# Mutations at the interface between an antibody Fv and a cytosine deaminase-like protein

A phenylalanine on a surface loop is the landmark of the site examined here, on a single-stranded DNA cytosine deaminase-like protein from Afrotheria. The binder is an antibody Fv with a heavy chain (HC) and a light chain (LC). All structures and outcomes are computed, reflecting predicted interface quality without experimental support.

Target sequence, possibly a single domain: MTMVAKDTWDFLFQYENLQFADGRNMTYLCYCVEEKNGDTPMLLHIDVLQNEVAGSHVEILFLSFMRRFLASIDQSLQEARESQVTWYISWSPCADCANTVATFLRERNNVHLRLFASRLYYRDVPEYQQGLRALKEAGAQVEIMSSLEFSDCWDHFVDHQGECFEPWEEMDENVEIFSQKLQDILETR

Starting design: VH: QVQLVQSGSELKKPGASVKVSCKASGYTFTFVPIHWVRQAPGQGLEWMGWINTHTGEPTYADDFKGRFVFSLDTSVSTAYLQISSLKAEDTAVYYCARVKRSINELGYWGQGTLVTVSS VL: DIVMTQSPLSLPVTPGEPASISCKSSQSLFDAQYSINALAWYLQKPGQSPQLLIYWASKRLSGVPDRFSGSGSGTDFTLKISRVEAEDVGVYYCKQSYNGHAFGQGTKLEIK

Structure prediction before any mutation:
């Protein structure tokens, strides 16, 4: 696996949580995998993914990695291992990717996903809304990135050269708007 | 506090060149594209295109591919419109503009630069 | 390319009376990704730079008087001024931002 830190400009542009995010045509995924045994999580893996130009979405790239990762640790373990996966994703999944991830989670009761999205992709389109509900029904925690998550992502995935994270204009207002929208989506029957 | 301040009016002869500047302040220049809009005397607004202020890559509307060149100097937060081989029909006010990012509409405008091309 | 067509091109109005400007696009401006219509209205007062009034077809920019309202979706849009005032004189433009940008021809609003 190869860890690729985002430079400061790329992160600030790609993760800006605008309601009309012109020019953000690619999806970025910053993620970590932790061992969830006991009270003290242990970081096992950290990486940054982006969509391939003519190929797979970041969600599918992650699942490919995760399948190989789980296979590799089965040989070293004779007891149940709980994996906590945290996603900081610039766009919430499309309907197909959401359903594929949900299927993966239903097939594996030892993988726990906490998904934080900067922006909701096609947020008023019913099939995309249903994809998000399928993720929740499969046991994922589905949330909007707040200032805490943006700051955490900056600290751990960005080559910030010691600079502190500075929120962009209207960040908190947009967090509230997206969070209310997501809550409405997830609580609809 | 976002401001776009353009260079002064220009009087040119046909065949000459002109370079209009647009100095930005009050925001991080490389985060938001600069657009250019033309208005010939007594005419409507024409969108000319935009320049990505991070990469310097311009995008031109079809009617403005050729003699019109967008460029930048990011060290002074300035965008430029250069027009070569000036024609009388290039006489116009040229505006730079920037979107209001949350809504992606041109919410900030320069004061305009009149370019007059006459013999 | 998306063509924007305004009507009327000239609109003389008596102060205090309503005004209505139509804008049609050659293709739908509805953006399902963002659930908005990518249509804006601008006013250029005499001797001034254009100023944004309405975005996403119907939303007033902060500071724009409530006598201005926008409506429509898809390909047909309307700007209305409920009671025209002398300060409303100028040229009104619709503009699409769905694919690139393009302005309508403008509607010159004048006081009779």

Numbering is sequential along each chain. Binder residues carry the label HC or LC, and unlabelled residues belong to the target.

In the starting model, the phenylalanine, F20, meets CDR-H3 and CDR-L1. CDR-L1 also reaches W91 and the loop from Y121 to D124, while CDR-H1 and CDR-H2 lie against the helix bearing W9 and L12. Each trial mutates the running best and is compared with it.

## 1. HC H54F and LC D31Y/Q33W/Y34N

HC H54F with LC D31Y/Q33W/Y34N is predicted to be very harmful, leaving no reliable binding geometry. In the starting design, HC H54 rests on W9, LC D31 grazes F20, and LC Q33 lies against Y121 and Y122. LC Y34 spans Q19, F20, A21 and W91 and hydrogen-bonds to the A21 backbone. Larger rings may crowd the first three positions, and asparagine offers less surface than tyrosine, but these effects cannot be separated.

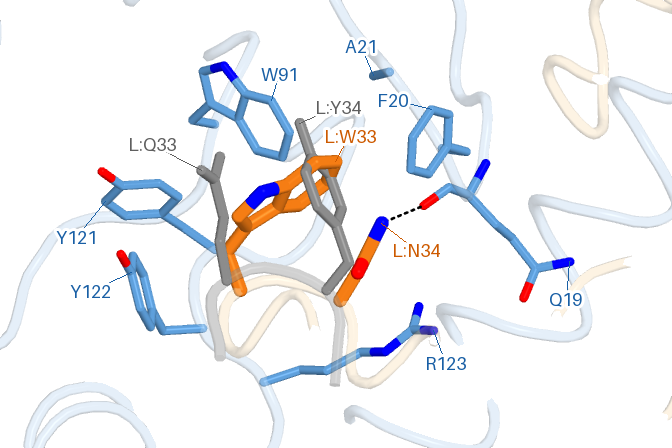
LC Q33W/Y34N near F20, A21, W91, Y121 and Y122, with old side chains in gray, new ones in orange and target residues in blue. Throughout, dashed lines are the polar contacts of just the one model drawn; a bond that most other predictions lack is treated as absent in the text.

## 2. HC R101L

HC R101L underperforms severely in silico. The original CDR-H3 arginine forms a salt bridge with E16 and packs against L18, whereas the variant cannot be placed with confidence. Leucine could suit L18 but offers nothing to a carboxylate, which suggests that the charge or reach of arginine matters here.

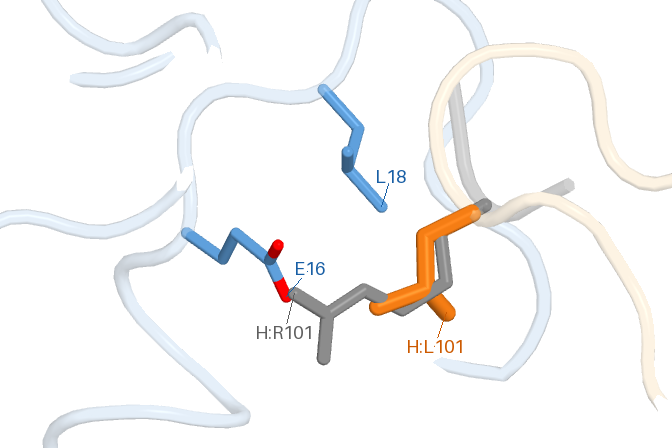
HC R101L beside E16 and L18.

## 3. HC F31Y and LC S35D

Together, HC F31Y and LC S35D are predicted to be highly harmful, and no dependable complex emerges. HC F31, in CDR-H1, normally covers W9 and L12, while LC S35, in CDR-L1, hydrogen-bonds to D124. An aspartate facing D124 plausibly introduces repulsion, although the hydroxyl added at HC 31 could also contribute.

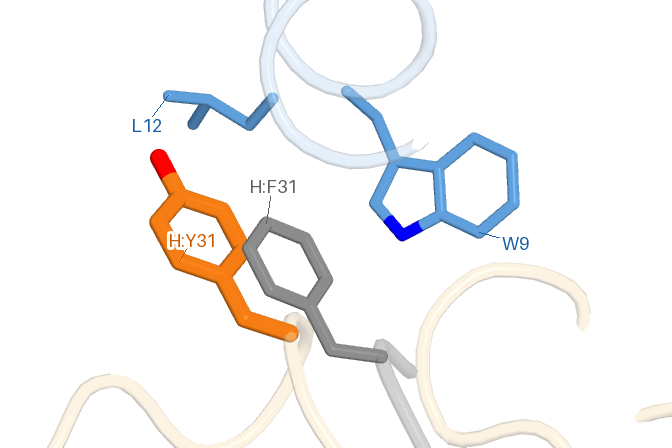
HC F31Y beside W9 and L12.

## 4. HC T30F/F31I/R101I/N104L

The HC T30F/F31I/R101I/N104L variant underperforms by a wide margin in silico. Its placement is uncertain, so only the former contacts are known. Besides those of HC F31 and HC R101, they include a backbone hydrogen bond from HC T30 to W9, and HC N104 packing on F20 and D22 while hydrogen-bonding to the latter. Losing the arginine may be explanation enough, given trial 2, and leucine is also a poor partner for D22.

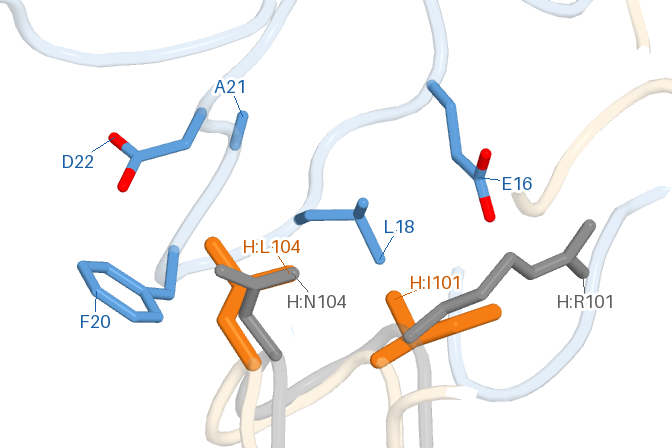
HC R101I/N104L among E16, L18, F20 and D22.

## 5. HC S102V

On its own, HC S102V is predicted to be strongly harmful. This CDR-H3 serine only brushes L18, F20 and E170, yet with valine the model finds no convincing arrangement. Such faint contacts do not explain the result. Possibly a branched, nonpolar side chain fits badly here or disturbs the loop.

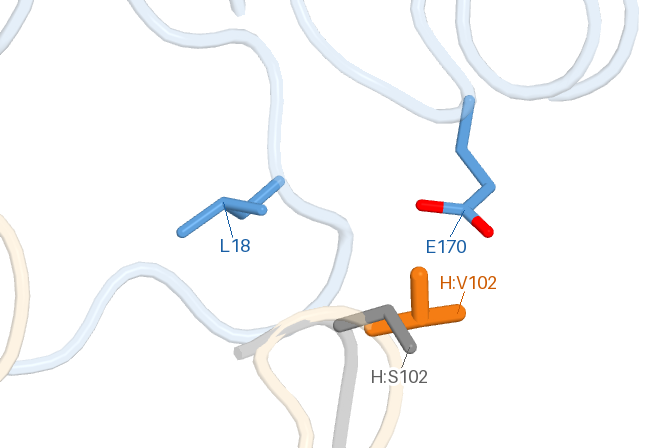
HC S102V near L18 and E170.

## 6. HC F31R and LC A32E

HC F31R combined with LC A32E outperforms the starting design in silico. HC R31 gives up the phenylalanine's contact with W9, but stays against L12 and adds a salt bridge to E16. Arginine seems suited to this border between greasy and acidic surfaces, having a hydrocarbon stem and a charged tip. LC E32 packs on Y122, as the alanine did.

Elsewhere, HC R98 pairs with E169 and LC W56 meets Q19. HC N104 loses D22, and HC R101 leaves L18 and comes near the like-charged R24. Neither mutation can be credited alone, and both carry forward in the new running best.

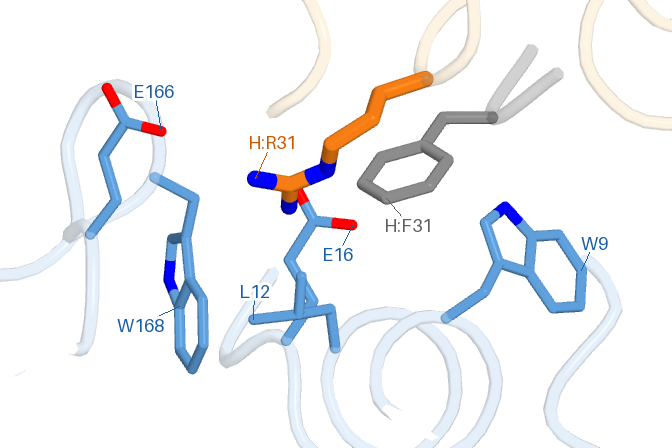
HC F31R with W9, L12 and E16.

## 7. HC R31Y and LC Q33K/Y34M/I36W

In silico, HC R31Y with LC Q33K/Y34M/I36W falls far short of the running best and yields no trustworthy structure. Tyrosine cannot reproduce the salt bridge from HC R31 to E16. In CDR-L1, lysine puts a charge beside Y121 and Y122, methionine lacks the hydroxyl with which LC Y34 can bond to the A21 backbone, and tryptophan may be too large where LC I36 touches F20. Any of these could be responsible.

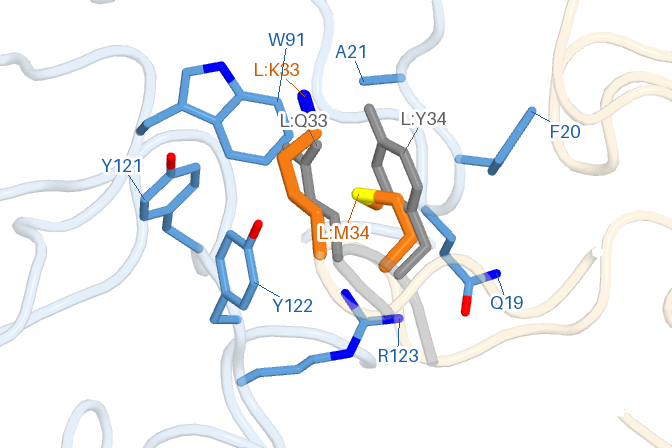
LC Q33K/Y34M near F20, A21, W91, Y121 and Y122.

## 8. HC R98K/R101F/N104S and LC Q33E

The prediction for HC R98K/R101F/N104S with LC Q33E is one of severe harm, with the binding mode unresolved. Phenylalanine at HC 101 would relieve the proximity of like charges at R24, but it forfeits the E16 salt bridge, the likeliest cost in view of trial 2. The other mutations alter the partner of E169 at HC 98, shorten HC 104 beside F20, and charge LC 33 beside Y121 and Y122.

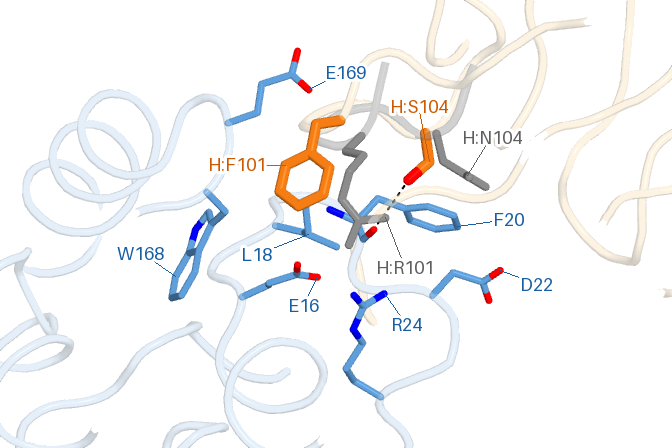
HC R101F/N104S with E16, F20, D22 and R24.

## 9. LC Y34D

LC Y34D is predicted to be very helpful and joins the running best. The tyrosine's packing on A21 and W91 disappears, but the aspartate lies against Q19 and F20 and retains a hydrogen bond to the A21 backbone. It also engages R123 through a salt bridge and a backbone hydrogen bond. Across the interface, HC T28 and HC R31 both bond to E166.

The new charge pair probably helps outweigh the lost aromatic surface. Asparagine and methionine could not form that pair, although both were tried only alongside other mutations.

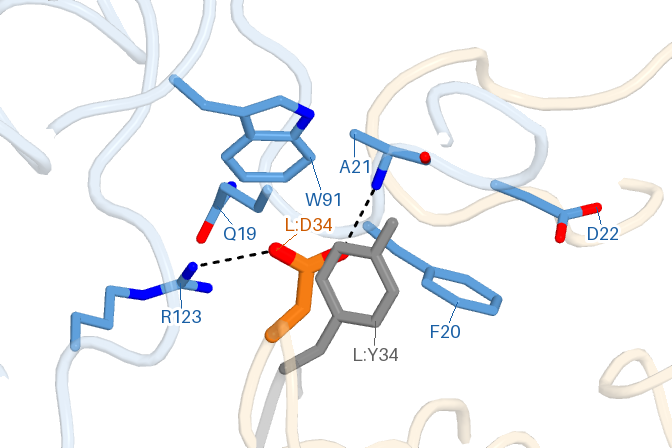
LC Y34D among Q19, F20, A21, W91 and R123.

## 10. HC H54R/N104M and LC S35K/S97K

With HC H54R/N104M and LC S35K/S97K, the design underperforms drastically in silico and has no credible docked position. Previously, HC H54 lies on W9, HC N104 on F20 and LC S35 on D124, while LC S97 in CDR-L3 skims F20 and D22. Lysines might seem attractive near these aspartates, but every replacement is longer than the original, so crowding is one possible cause.

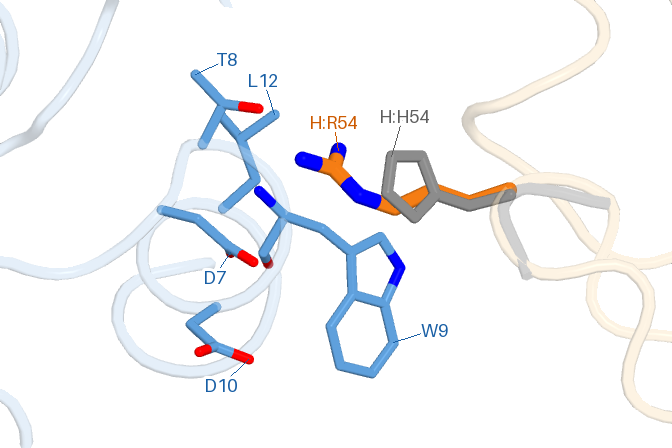
HC H54R, laid onto the earlier design's pose, near D7, W9, D10 and L12.

## 11. HC N52I/I103T

HC N52I/I103T is predicted to be harmless, performing about as well as the running best, and is not retained. HC N52 in CDR-H2 and HC I103 in CDR-H3 make only glancing contact with W9 and F20, respectively, and neither replacement touches the target consistently. Nearby, HC S102 trades hydrogen bonds with the Q19 and F20 backbone for bonding and packing with E170, while HC T28 releases E166. Both mutated positions appear peripheral.

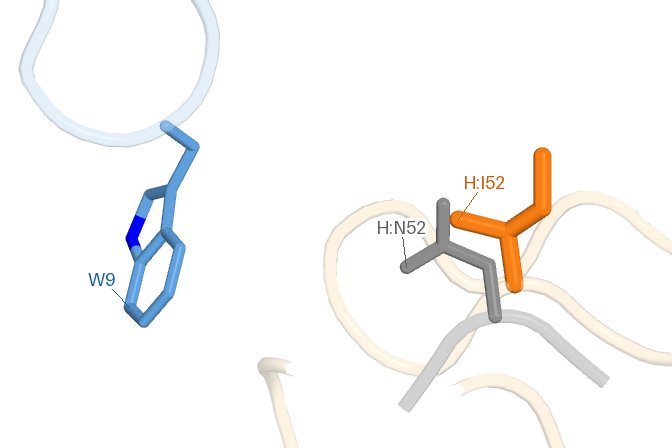
HC N52I beside W9.

## 12. HC S102I/N104I and LC E32I/I36Y

Introducing HC S102I/N104I and LC E32I/I36Y is predicted to be very harmful, and the complex becomes ill-defined. In the running best, HC S102 hydrogen-bonds to Q19, N174 and the F20 backbone. Isoleucine, like valine in trial 5, is branched and has no side-chain group for such bonding. That is a plausible cause, but the variant also changes HC N104 and LC I36 against F20, and LC E32 against Y122 and V125.

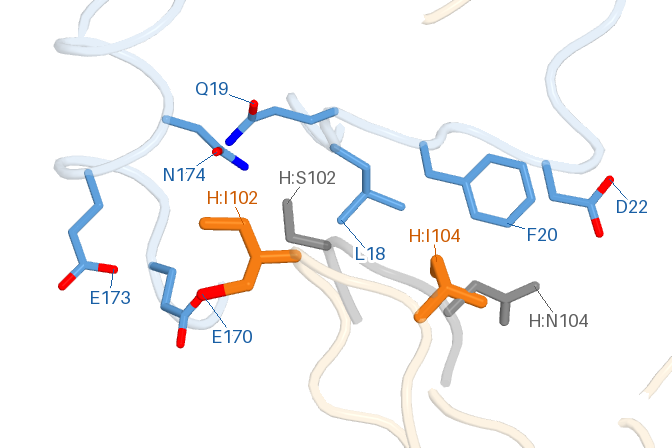
HC S102I/N104I near Q19, F20, E170 and N174.

## 13. HC S102N and LC D31I/Q33L/D34Y

HC S102N with LC D31I/Q33L/D34Y outperforms the running best in silico and replaces it. HC N102 keeps hydrogen bonds to N174 and the backbone of Q19 and F20, adds one to E170, and packs on Q19 and E170. Its amide both donates and accepts hydrogen bonds, which may explain why it fits where valine does not.

LC I31 presents a nonpolar surface to F20 in place of a carboxylate. LC L33 keeps the packing on W91, Y121 and Y122, though a backbone hydrogen bond to Y122 is lost. The restored LC Y34 gives up R123 and again covers A21 and W91. HC R31 switches from E166 to E16, HC T28 lets go of E166, HC T30 bonds to W9, and HC R101 returns to L18.

The gain belongs to the whole set and does not show that tyrosine alone is preferable to aspartate at LC 34.

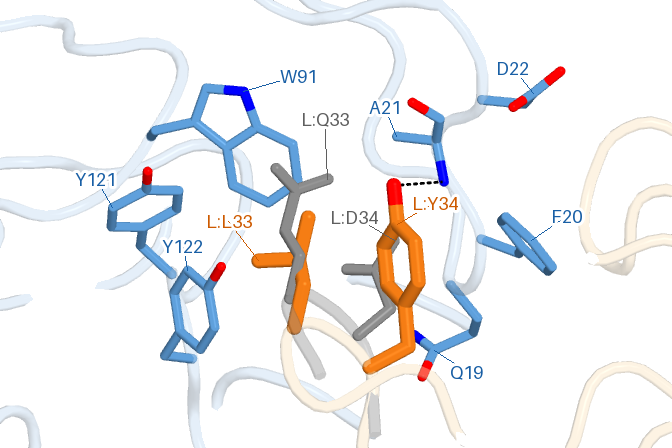
LC Q33L/D34Y against F20, A21, W91, Y121 and Y122.

## 14. LC S35R

LC S35R underperforms in silico. The arginine still touches D124, but loses the serine's hydrogen bond and forms no salt bridge. LC Y34 also slips off A21, and LC W56 off Q19. Together with the aspartate and lysine variants, this suggests that the position suits a small, neutral hydrogen-bonding group better than a charge of either sign.

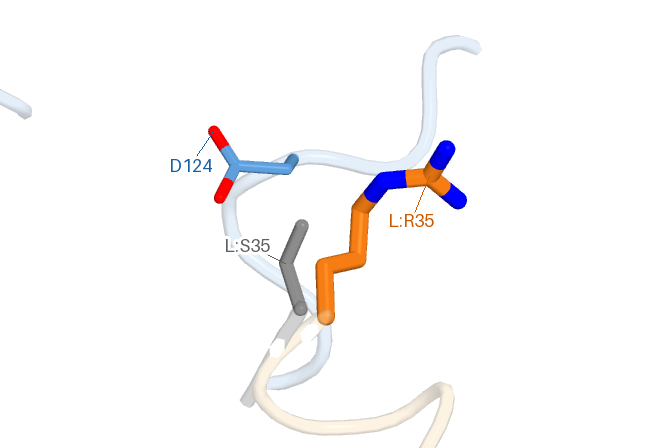
LC S35R beside D124.

## 15. HC I103V

The HC I103V mutation is predicted to be harmless, bringing no clear change, and is not kept. Isoleucine and valine alike only graze F20, so removing a methyl group probably costs little, consistent with trial 11.

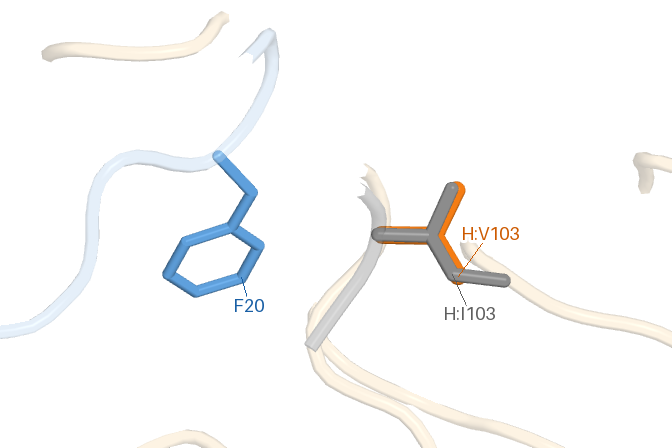
HC I103V beside F20.

## What the target favors

The best design overall is that of trial 13, carrying HC F31R/S102N and LC D31I/A32E/Q33L. Its interface is modelled with confidence, and it far outperforms the starting design in silico.

Final design: VH: QVQLVQSGSELKKPGASVKVSCKASGYTFTRVPIHWVRQAPGQGLEWMGWINTHTGEPTYADDFKGRFVFSLDTSVSTAYLQISSLKAEDTAVYYCARVKRNINELGYWGQGTLVTVSS VL: DIVMTQSPLSLPVTPGEPASISCKSSQSLFIELYSINALAWYLQKPGQSPQLLIYWASKRLSGVPDRFSGSGSGTDFTLKISRVEAEDVGVYYCKQSYNGHAFGQGTKLEIK

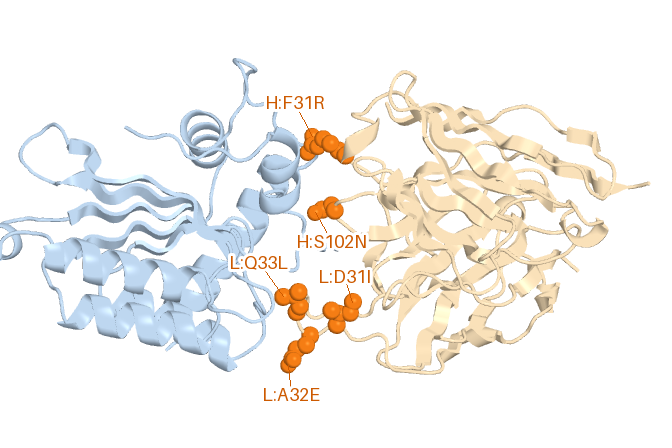
The final complex, with the target in pale blue, the binder in pale orange and side chains that differ from the start as orange spheres.

The predictions favor a CDR-L1 that covers the target's aromatic residues, with isoleucines at LC 31 and LC 36 on F20 and leucine at LC 33 on W91, Y121 and Y122. LC 34 hydrogen-bonds to the A21 backbone, either as a tyrosine reaching W91 or as an aspartate pairing with R123. LC 35 does best as serine facing D124.

On the heavy chain, they favor arginines at HC 31 and HC 101 near E16, and a small polar residue at HC 102, where asparagine links Q19, F20, E170 and N174. HC H54 on W9 and HC N104 on F20 and D22 complete the interface, though neither is tested alone. HC 52 and HC 103 appear tolerant.

The clearest things to avoid, each isolated by a single mutation, are a hydrophobic replacement for HC R101, a branched nonpolar residue at HC 102, and a long basic side chain at LC 35.